The starting design is a nanobody that lies along a strand of its target, a bacterial TfoX domain protein, with its CDR3 loop against a neighbouring helical region.

Target sequence: MFGGVGLYAQGLFFGLIDDDTLYLKGDESLRPDFEAAGSLQFAPFGMSPMAYWSAPAEALDEPDLMVEWARRSIAVAAARKTRKAR

Starting nanobody: QVQLVETGGGLVQAGGSLRLSCVASGGSISSYLVGWFRQAPGKERDFVAGITEDGIITYYQDSVKGRFTISRDNAKNTVYLQMNSLKPEDTAVYYCKAARNFRLLFDESAGVWGRGTLVTVSS

Structure prediction before any mutation:
């Protein structure tokens, strides 16, 4: 895909860093929360948007907030993995 | 203030394994995010792997995912980097770094750096 950094919880991929921006996995249930926080959807190389949103800026400075957002993204990633692996 | 010392570097043949240790003193490592970075001769220092305070989230540069494993033992005040399937391209000085949050972990001028340990992988 690209030569970036992946984020994992117990081996489960749930986020990525591209060009110094952290993106977290989401879905339609999380989209409103990401958008309310000012997050932008990941769309590399002018491609169709992917199911990842930039981490809210305050989460980068506040470890407890990062854990809160990450927990929700991990749950989304876990639900998709229990379906057919991709 | 916390100080970091890396150990475990050395010379190893391609395909071999090494485990690096980042031992903290002067304070507890348990409240810090910790990352491993590396600098090959003539290159900039690059991120390798990272781990959150509680060890639940790990970060990996794509080129090392599946070969390297970061872990921590807060009771021993130590963070590890298990390096398997080593390649000549992995030759570098490896540094550990401790930071209070995600933004500071990736800020070259912030956080606490160790002094580095040399890893040489021969073909």

All structures and binding effects here are computed, and only experiments could confirm them. Numbering runs sequentially along each chain, not by an antibody scheme, and residues are the binder's unless marked as the target's.

Thr58 and Tyr60 pair backbone to backbone with target Tyr8 and Gly6, while Ile57 rests on target Phe14. In CDR3, Phe102 sits among target Ile17, Leu22, Leu60 and Met66, and Arg103 forms a salt bridge with target Asp61.

## Design 1

Would you expect Arg103Tyr to destabilise the complex? Yes, it is predicted to be greatly destabilised. Besides its salt bridge, Arg103 hydrogen-bonds to the backbone of target Ala57 and Leu60. The variant cannot be placed reliably, plausibly because a neutral ring cannot replace the charge pair.

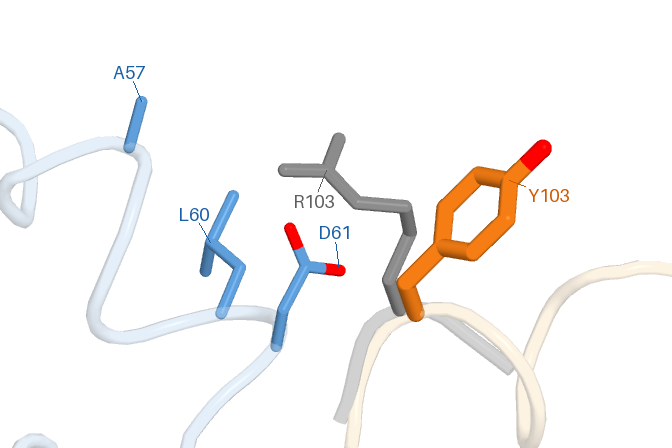
Arg103Tyr overlaid on the earlier pose, with the old side chain gray, the new one orange, and target Ala57, Leu60 and Asp61 blue. These views use one predicted model apiece and draw its polar contacts as dashes; some don't hold up in repeat predictions, and the text doesn't count them.

## Design 2

With Arg100Trp, Phe102Trp and Arg103Phe, is predicted binding stronger or weaker? Much weaker, and no dependable pose emerges. Arg100 only grazes target Pro63, so crowding at 102 and the missing charge at 103 are likelier causes, though the three are not separated.

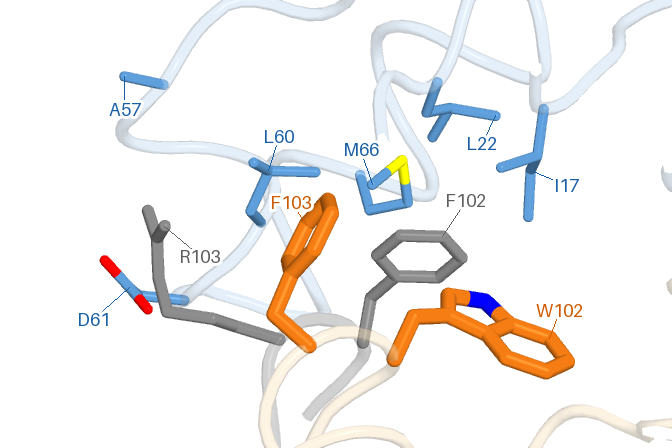
Arg103Phe and Phe102Trp overlaid on the earlier pose, near target Leu22, Leu60, Asp61 and Met66.

## Design 3

Suppose Ile56Met is introduced: what happens to predicted binding? It stays about the same. Both side chains merely brush target Tyr8, Ala9 and Gln10, so there seems little to gain or lose.

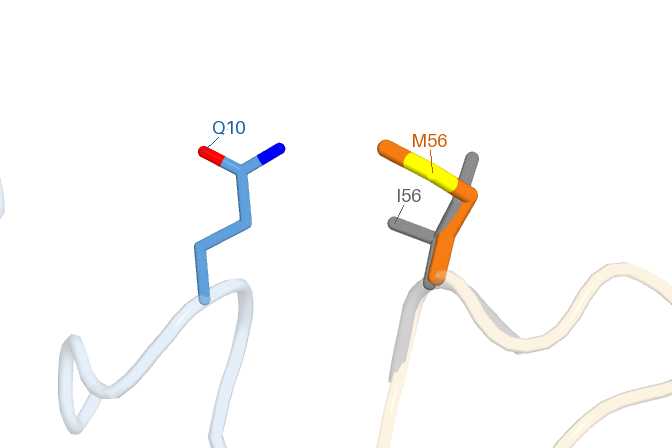
Ile56Met beside target Gln10.

## Design 4

Is Glu53His expected to enhance or reduce affinity? It is expected to enhance it, and this becomes the running best. Glutamate hardly reaches target Pro63, whereas histidine rests on it and hydrogen-bonds to target Asp64. Removing a negative charge near that aspartate may also help. Leu33 gains contact with target Pro63, and Ile57 with target Leu7 and Val67, although Arg103 loses its packing against target Asp61.

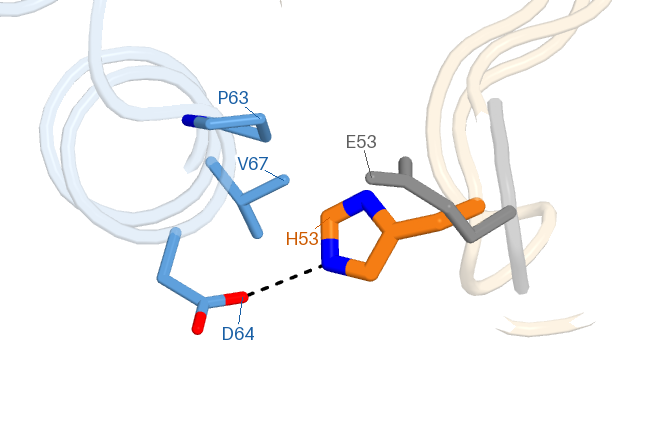
Glu53His with target Pro63, Asp64 and Val67.

## Design 5

If Arg100Lys were added, would binding suffer? No, it is predicted to hold steady. The positive charge remains, and either residue only skims target Pro63.

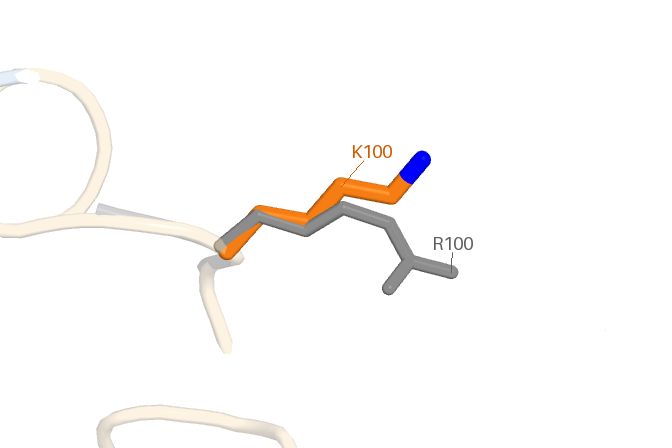
Arg100Lys, with no target residue near enough to draw.

## Design 6

Would you expect Ile56Asn, Thr58Ser and Arg103Lys to destabilise the complex? Yes, the predicted loss is large. Ser58 keeps the strand pairing and Lys103 the salt bridge, but the hydrogen bond to target Ala57 disappears. Position 56 leaves target Val67, and Ile57 loses target Leu7, Val67 and Ala70. Both the missing bond and the thinner hydrophobic packing could contribute.

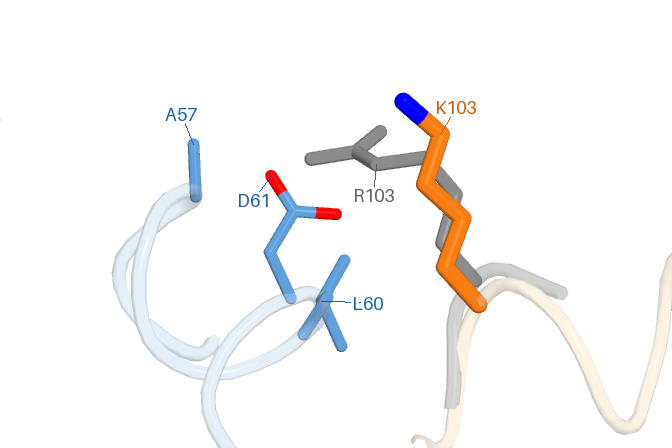
Arg103Lys with target Ala57, Leu60 and Asp61.

## Design 7

Which word fits predicted binding with Leu33Phe, Asn101Asp and Phe102Lys: stronger or weaker? Weaker, by far. In the running best, Leu33 touches target Pro63, Asn101 bonds to the backbone of target Asp61, and Phe102 lies among target Leu22, Leu60 and Met66. The new pose is uncertain, but an acid beside an acid and a charge in a hydrophobic patch are both plausible penalties.

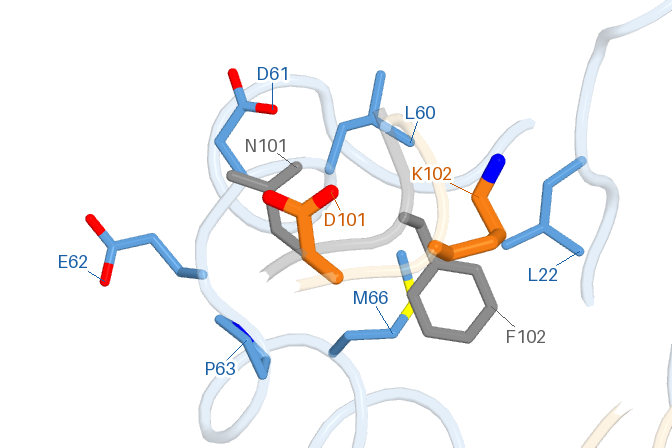
Asn101Asp and Phe102Lys near target Leu22, Leu60, Asp61 and Met66.

## Design 8

What happens to predicted binding on introducing Arg100Tyr, Phe102Tyr and Phe106Tyr? It decreases sharply, leaving no trustworthy pose. Arg100 is peripheral, but Phe102 occupies its hydrophobic patch and Phe106 meets target Phe2 and Ile17. Added hydroxyls may be costly to bury there, though no single substitution can be blamed.

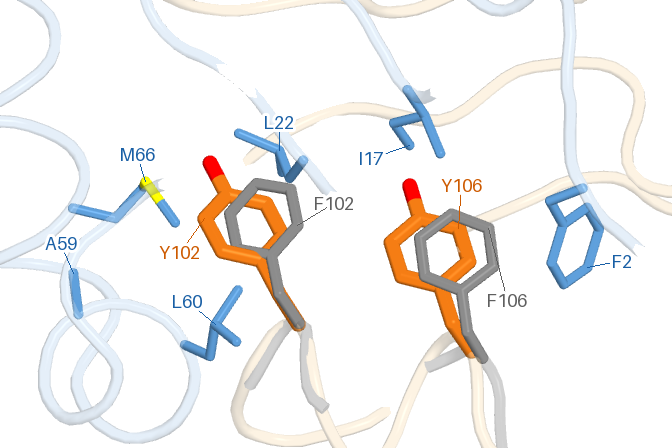
Phe102Tyr and Phe106Tyr overlaid on the earlier pose, near target Phe2, Ile17, Leu22, Leu60 and Met66.

## Design 9

Is Asp54Asn expected to be affinity-enhancing or affinity-reducing? It is expected to be neither. Asparagine removes a negative charge close to target Asp64 and only brushes target Val67, suggesting that the repulsion costs little.

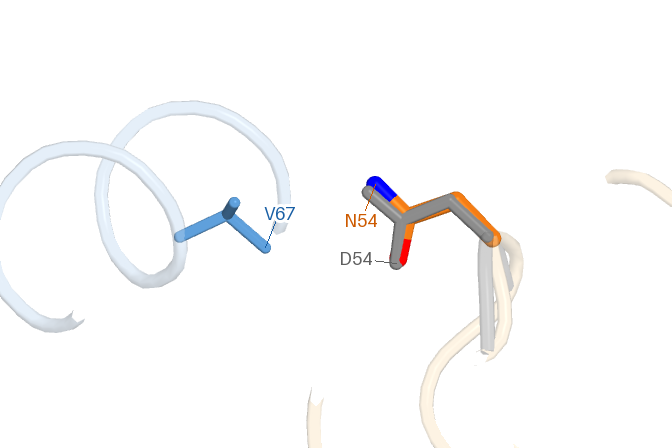
Asp54Asn beside target Val67.

## Design 10

If Ile56Leu, Asn101Ser and Leu104Ser were made, would binding suffer? No, it is predicted to improve, and all three join the running best. Position 56 shifts along the helix from target Val67 to target Arg71 and Ile74, which leucine's different branching may suit. Ser101 keeps contact with target Asp61 but gives up asparagine's hydrogen bond and other packing, while position 104 has no lasting contact either way. Arg103 regains packing on target Asp61, and Ile57 loses target Val67. The credit belongs to the set.

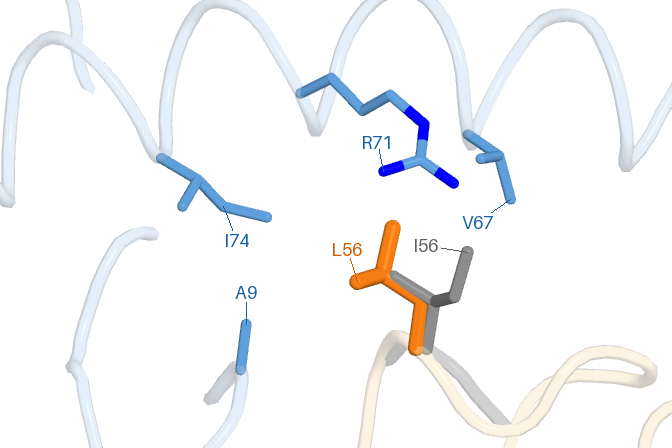
Ile56Leu with target Ala9, Val67, Arg71 and Ile74.

## Design 11

Would you expect Ala99Tyr to destabilise the complex? No, it is predicted to be stabilised, and Tyr99 is carried forward. Neither residue makes a consistent target contact. However, Leu105 now meets target Phe2 and Phe106 reaches target Asp20, so the tyrosine may act indirectly by shaping CDR3.

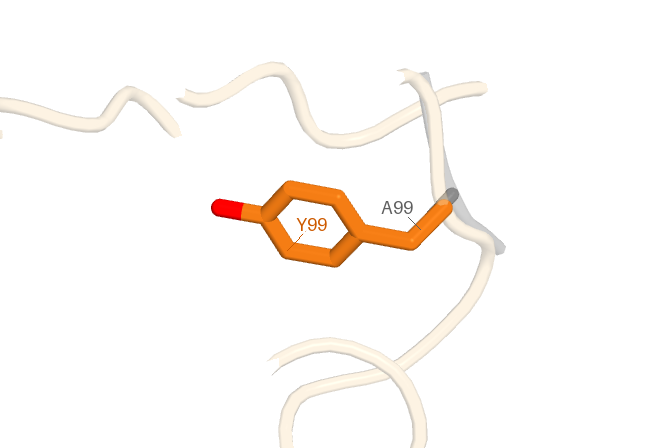
Ala99Tyr, with no target residue within drawing range.

## Design 12

Do His53Arg, Ser101Asn and Leu105Gln make predicted binding stronger or weaker? Much weaker. Arg53 forms a salt bridge with target Asp64, and Asn101 recovers its bond to the backbone of target Asp61. Yet position 105, Phe37 and Phe47 all lose target Phe2, and Leu33 loses target Pro63. Polar glutamine may disrupt the hydrophobic cluster around target Phe2, though it is not tested alone.

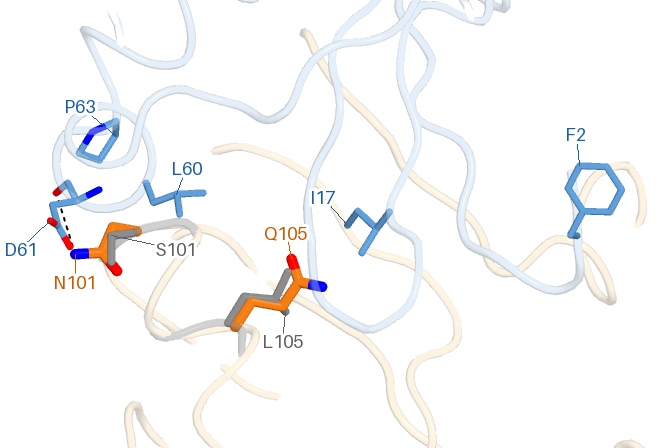
Ser101Asn and Leu105Gln near target Phe2, Ile17, Asp61 and Pro63.

## Design 13

Suppose Asp54Pro is introduced: what happens to predicted binding? It decreases. Position 54 scarcely touches the target in either form, but His53 loses target Pro63 and Asp64, and Leu56 loses target Arg71. Proline's restricted backbone probably distorts CDR2, outweighing a new bond from Ser101 to the backbone of target Leu60.

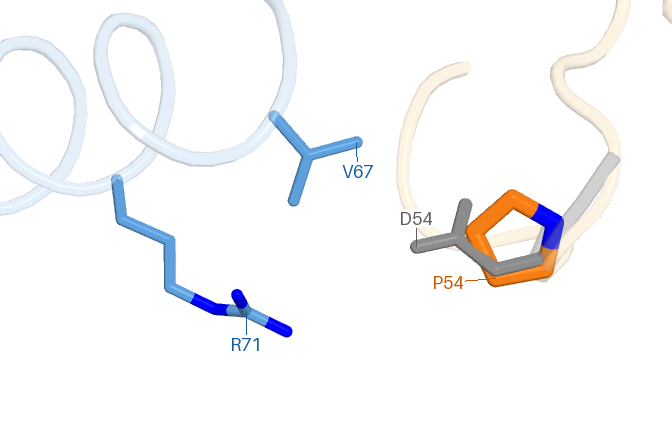
Asp54Pro with target Val67 and Arg71.

## Design 14

Is Phe102Leu expected to enhance or reduce affinity? It is expected to reduce it. Leucine retains the backbone bond and the contacts with target Leu60 and Met66, but misses target Leu22. Although Ile57 picks up target Met66, the smaller side chain apparently fills the patch less well.

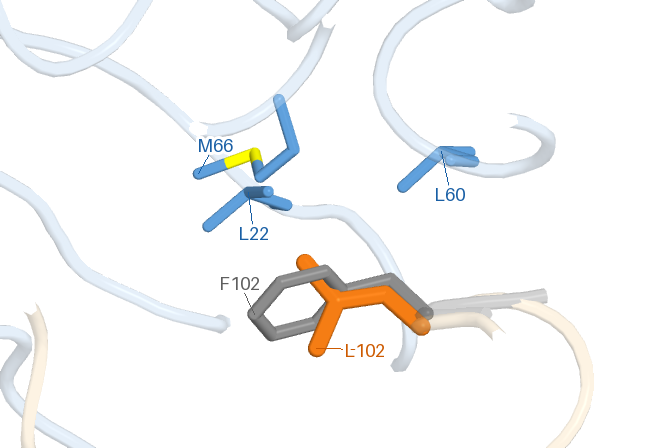
Phe102Leu with target Leu22, Leu60 and Met66.

## Design 15

If His53Arg were made alone, would binding suffer? No, it is predicted to hold steady. Arginine still rests on target Pro63, and a salt bridge replaces the hydrogen bond to target Asp64. The loss in design 12 therefore probably stems from its other substitutions or from the combination.

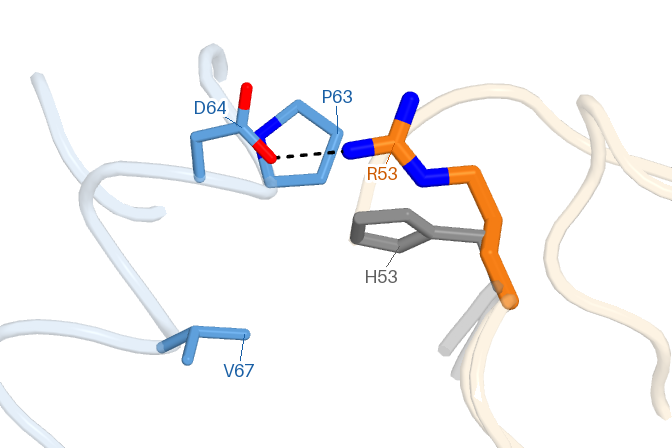
His53Arg with target Pro63, Asp64 and Val67.

## Design 16

Would you expect Ile57Arg to destabilise the complex? Yes, severe destabilisation is predicted. Ile57 nestles against target Leu7, Phe14 and Ala70, where strands meet a helix. The variant has no reliable placement, probably because a long, charged side chain fits this nonpolar site poorly.

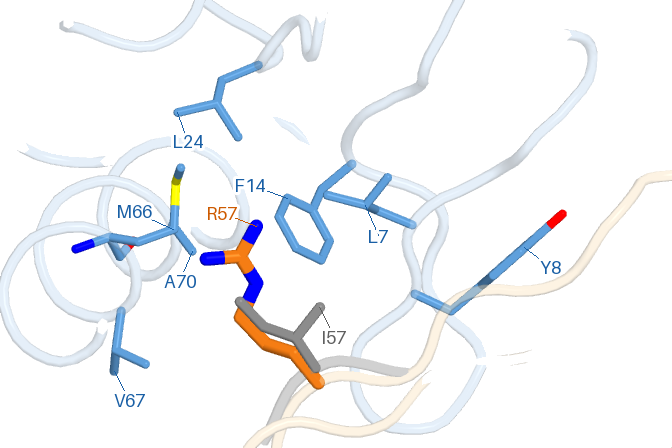
Ile57Arg overlaid on the earlier pose, near target Leu7, Phe14, Val67 and Ala70.

## Design 17

With Ile57Tyr, Ser101Asn and Phe106Asn, is predicted binding stronger or weaker? Far weaker, with the pose unresolved. Tyrosine may overfill the site at 57, while asparagine at 106 removes the ring that lies on target Phe2, Ile17 and Asp20. Earlier running bests carry Asn101, making it a less likely cause.

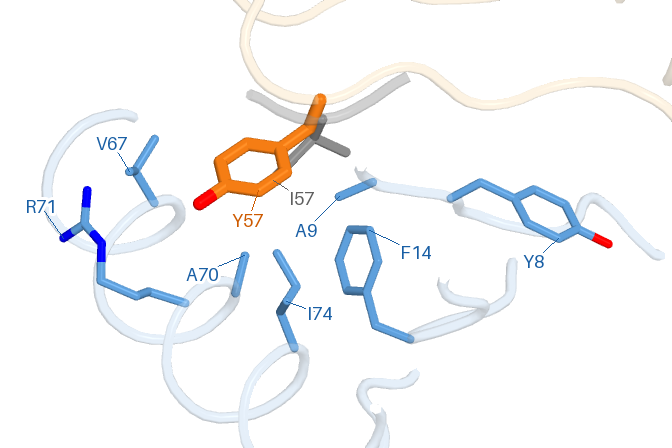
Ile57Tyr near target Tyr8, Phe14, Val67 and Ala70.

## Design 18

What happens to predicted binding if Ile57Val is introduced? It stays put. Valine, one carbon smaller, loses target Ala70 but keeps target Leu7 and Phe14, which appear to be the more important partners.

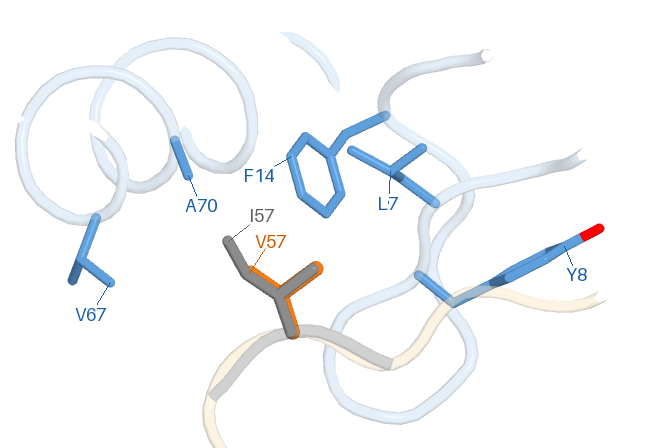
Ile57Val near target Leu7, Phe14 and Ala70.

## Design 19

Is Asp54Glu expected to be affinity-enhancing or affinity-reducing? It is expected to be neither. The longer glutamate settles against target Val67, which aspartate only grazes, and Thr58 gains a hydrogen bond to the backbone of target Tyr8. The contacts do not explain why no benefit follows.

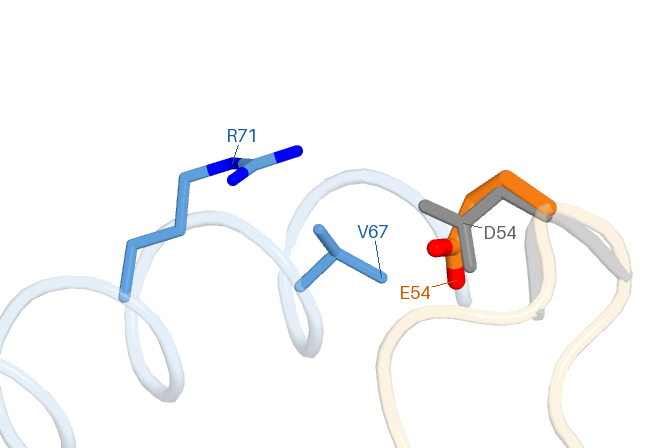
Asp54Glu with target Val67 and Arg71.

## The resulting binder

Design 11 is the best overall, with predicted binding far better than the start. It carries Glu53His, Ile56Leu, Ala99Tyr, Asn101Ser and Leu104Ser.

Final sequence: QVQLVETGGGLVQAGGSLRLSCVASGGSISSYLVGWFRQAPGKERDFVAGITHDGLITYYQDSVKGRFTISRDNAKNTVYLQMNSLKPEDTAVYYCKAYRSFRSLFDESAGVWGRGTLVTVSS

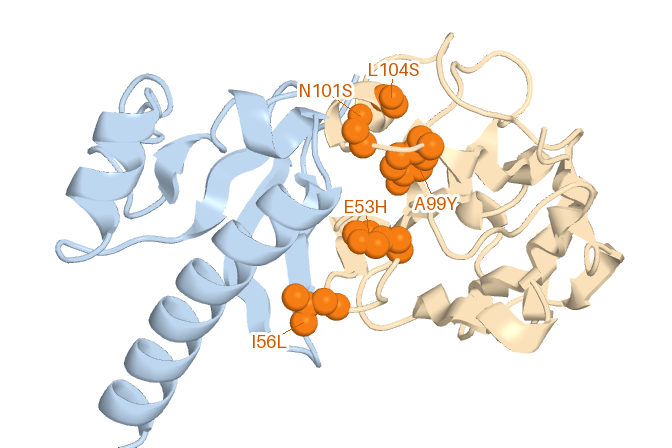
The whole final complex, with the target pale blue, the binder pale orange and side chains that differ from the start as orange spheres.

## What this target wants

The predictions favor a binder that pairs its backbone at 58, 60 and 62 with target Tyr8, Gly6 and Gly4, and covers the nearby hydrophobic surface. That calls for isoleucine or valine at 57, against target Leu7 and Phe14, and phenylalanine at 102, reaching target Leu22. Leu105 and Phe106 join Phe37 and Phe47 around target Phe2 and seem worth keeping, although the evidence comes from combined substitutions.

Toward the target's acidic residues, the predictions favor arginine at 103 for target Asp61, and histidine or arginine at 53 for target Pro63 and Asp64. They also favor Tyr99 and, as a set, Leu56, Ser101 and Ser104. Conservative substitutions at 54 and 100 change little. They disfavor arginine at 57, proline at 54, leucine at 102 and an aromatic ring at 103, and probably also polar side chains at 102, 105 and 106.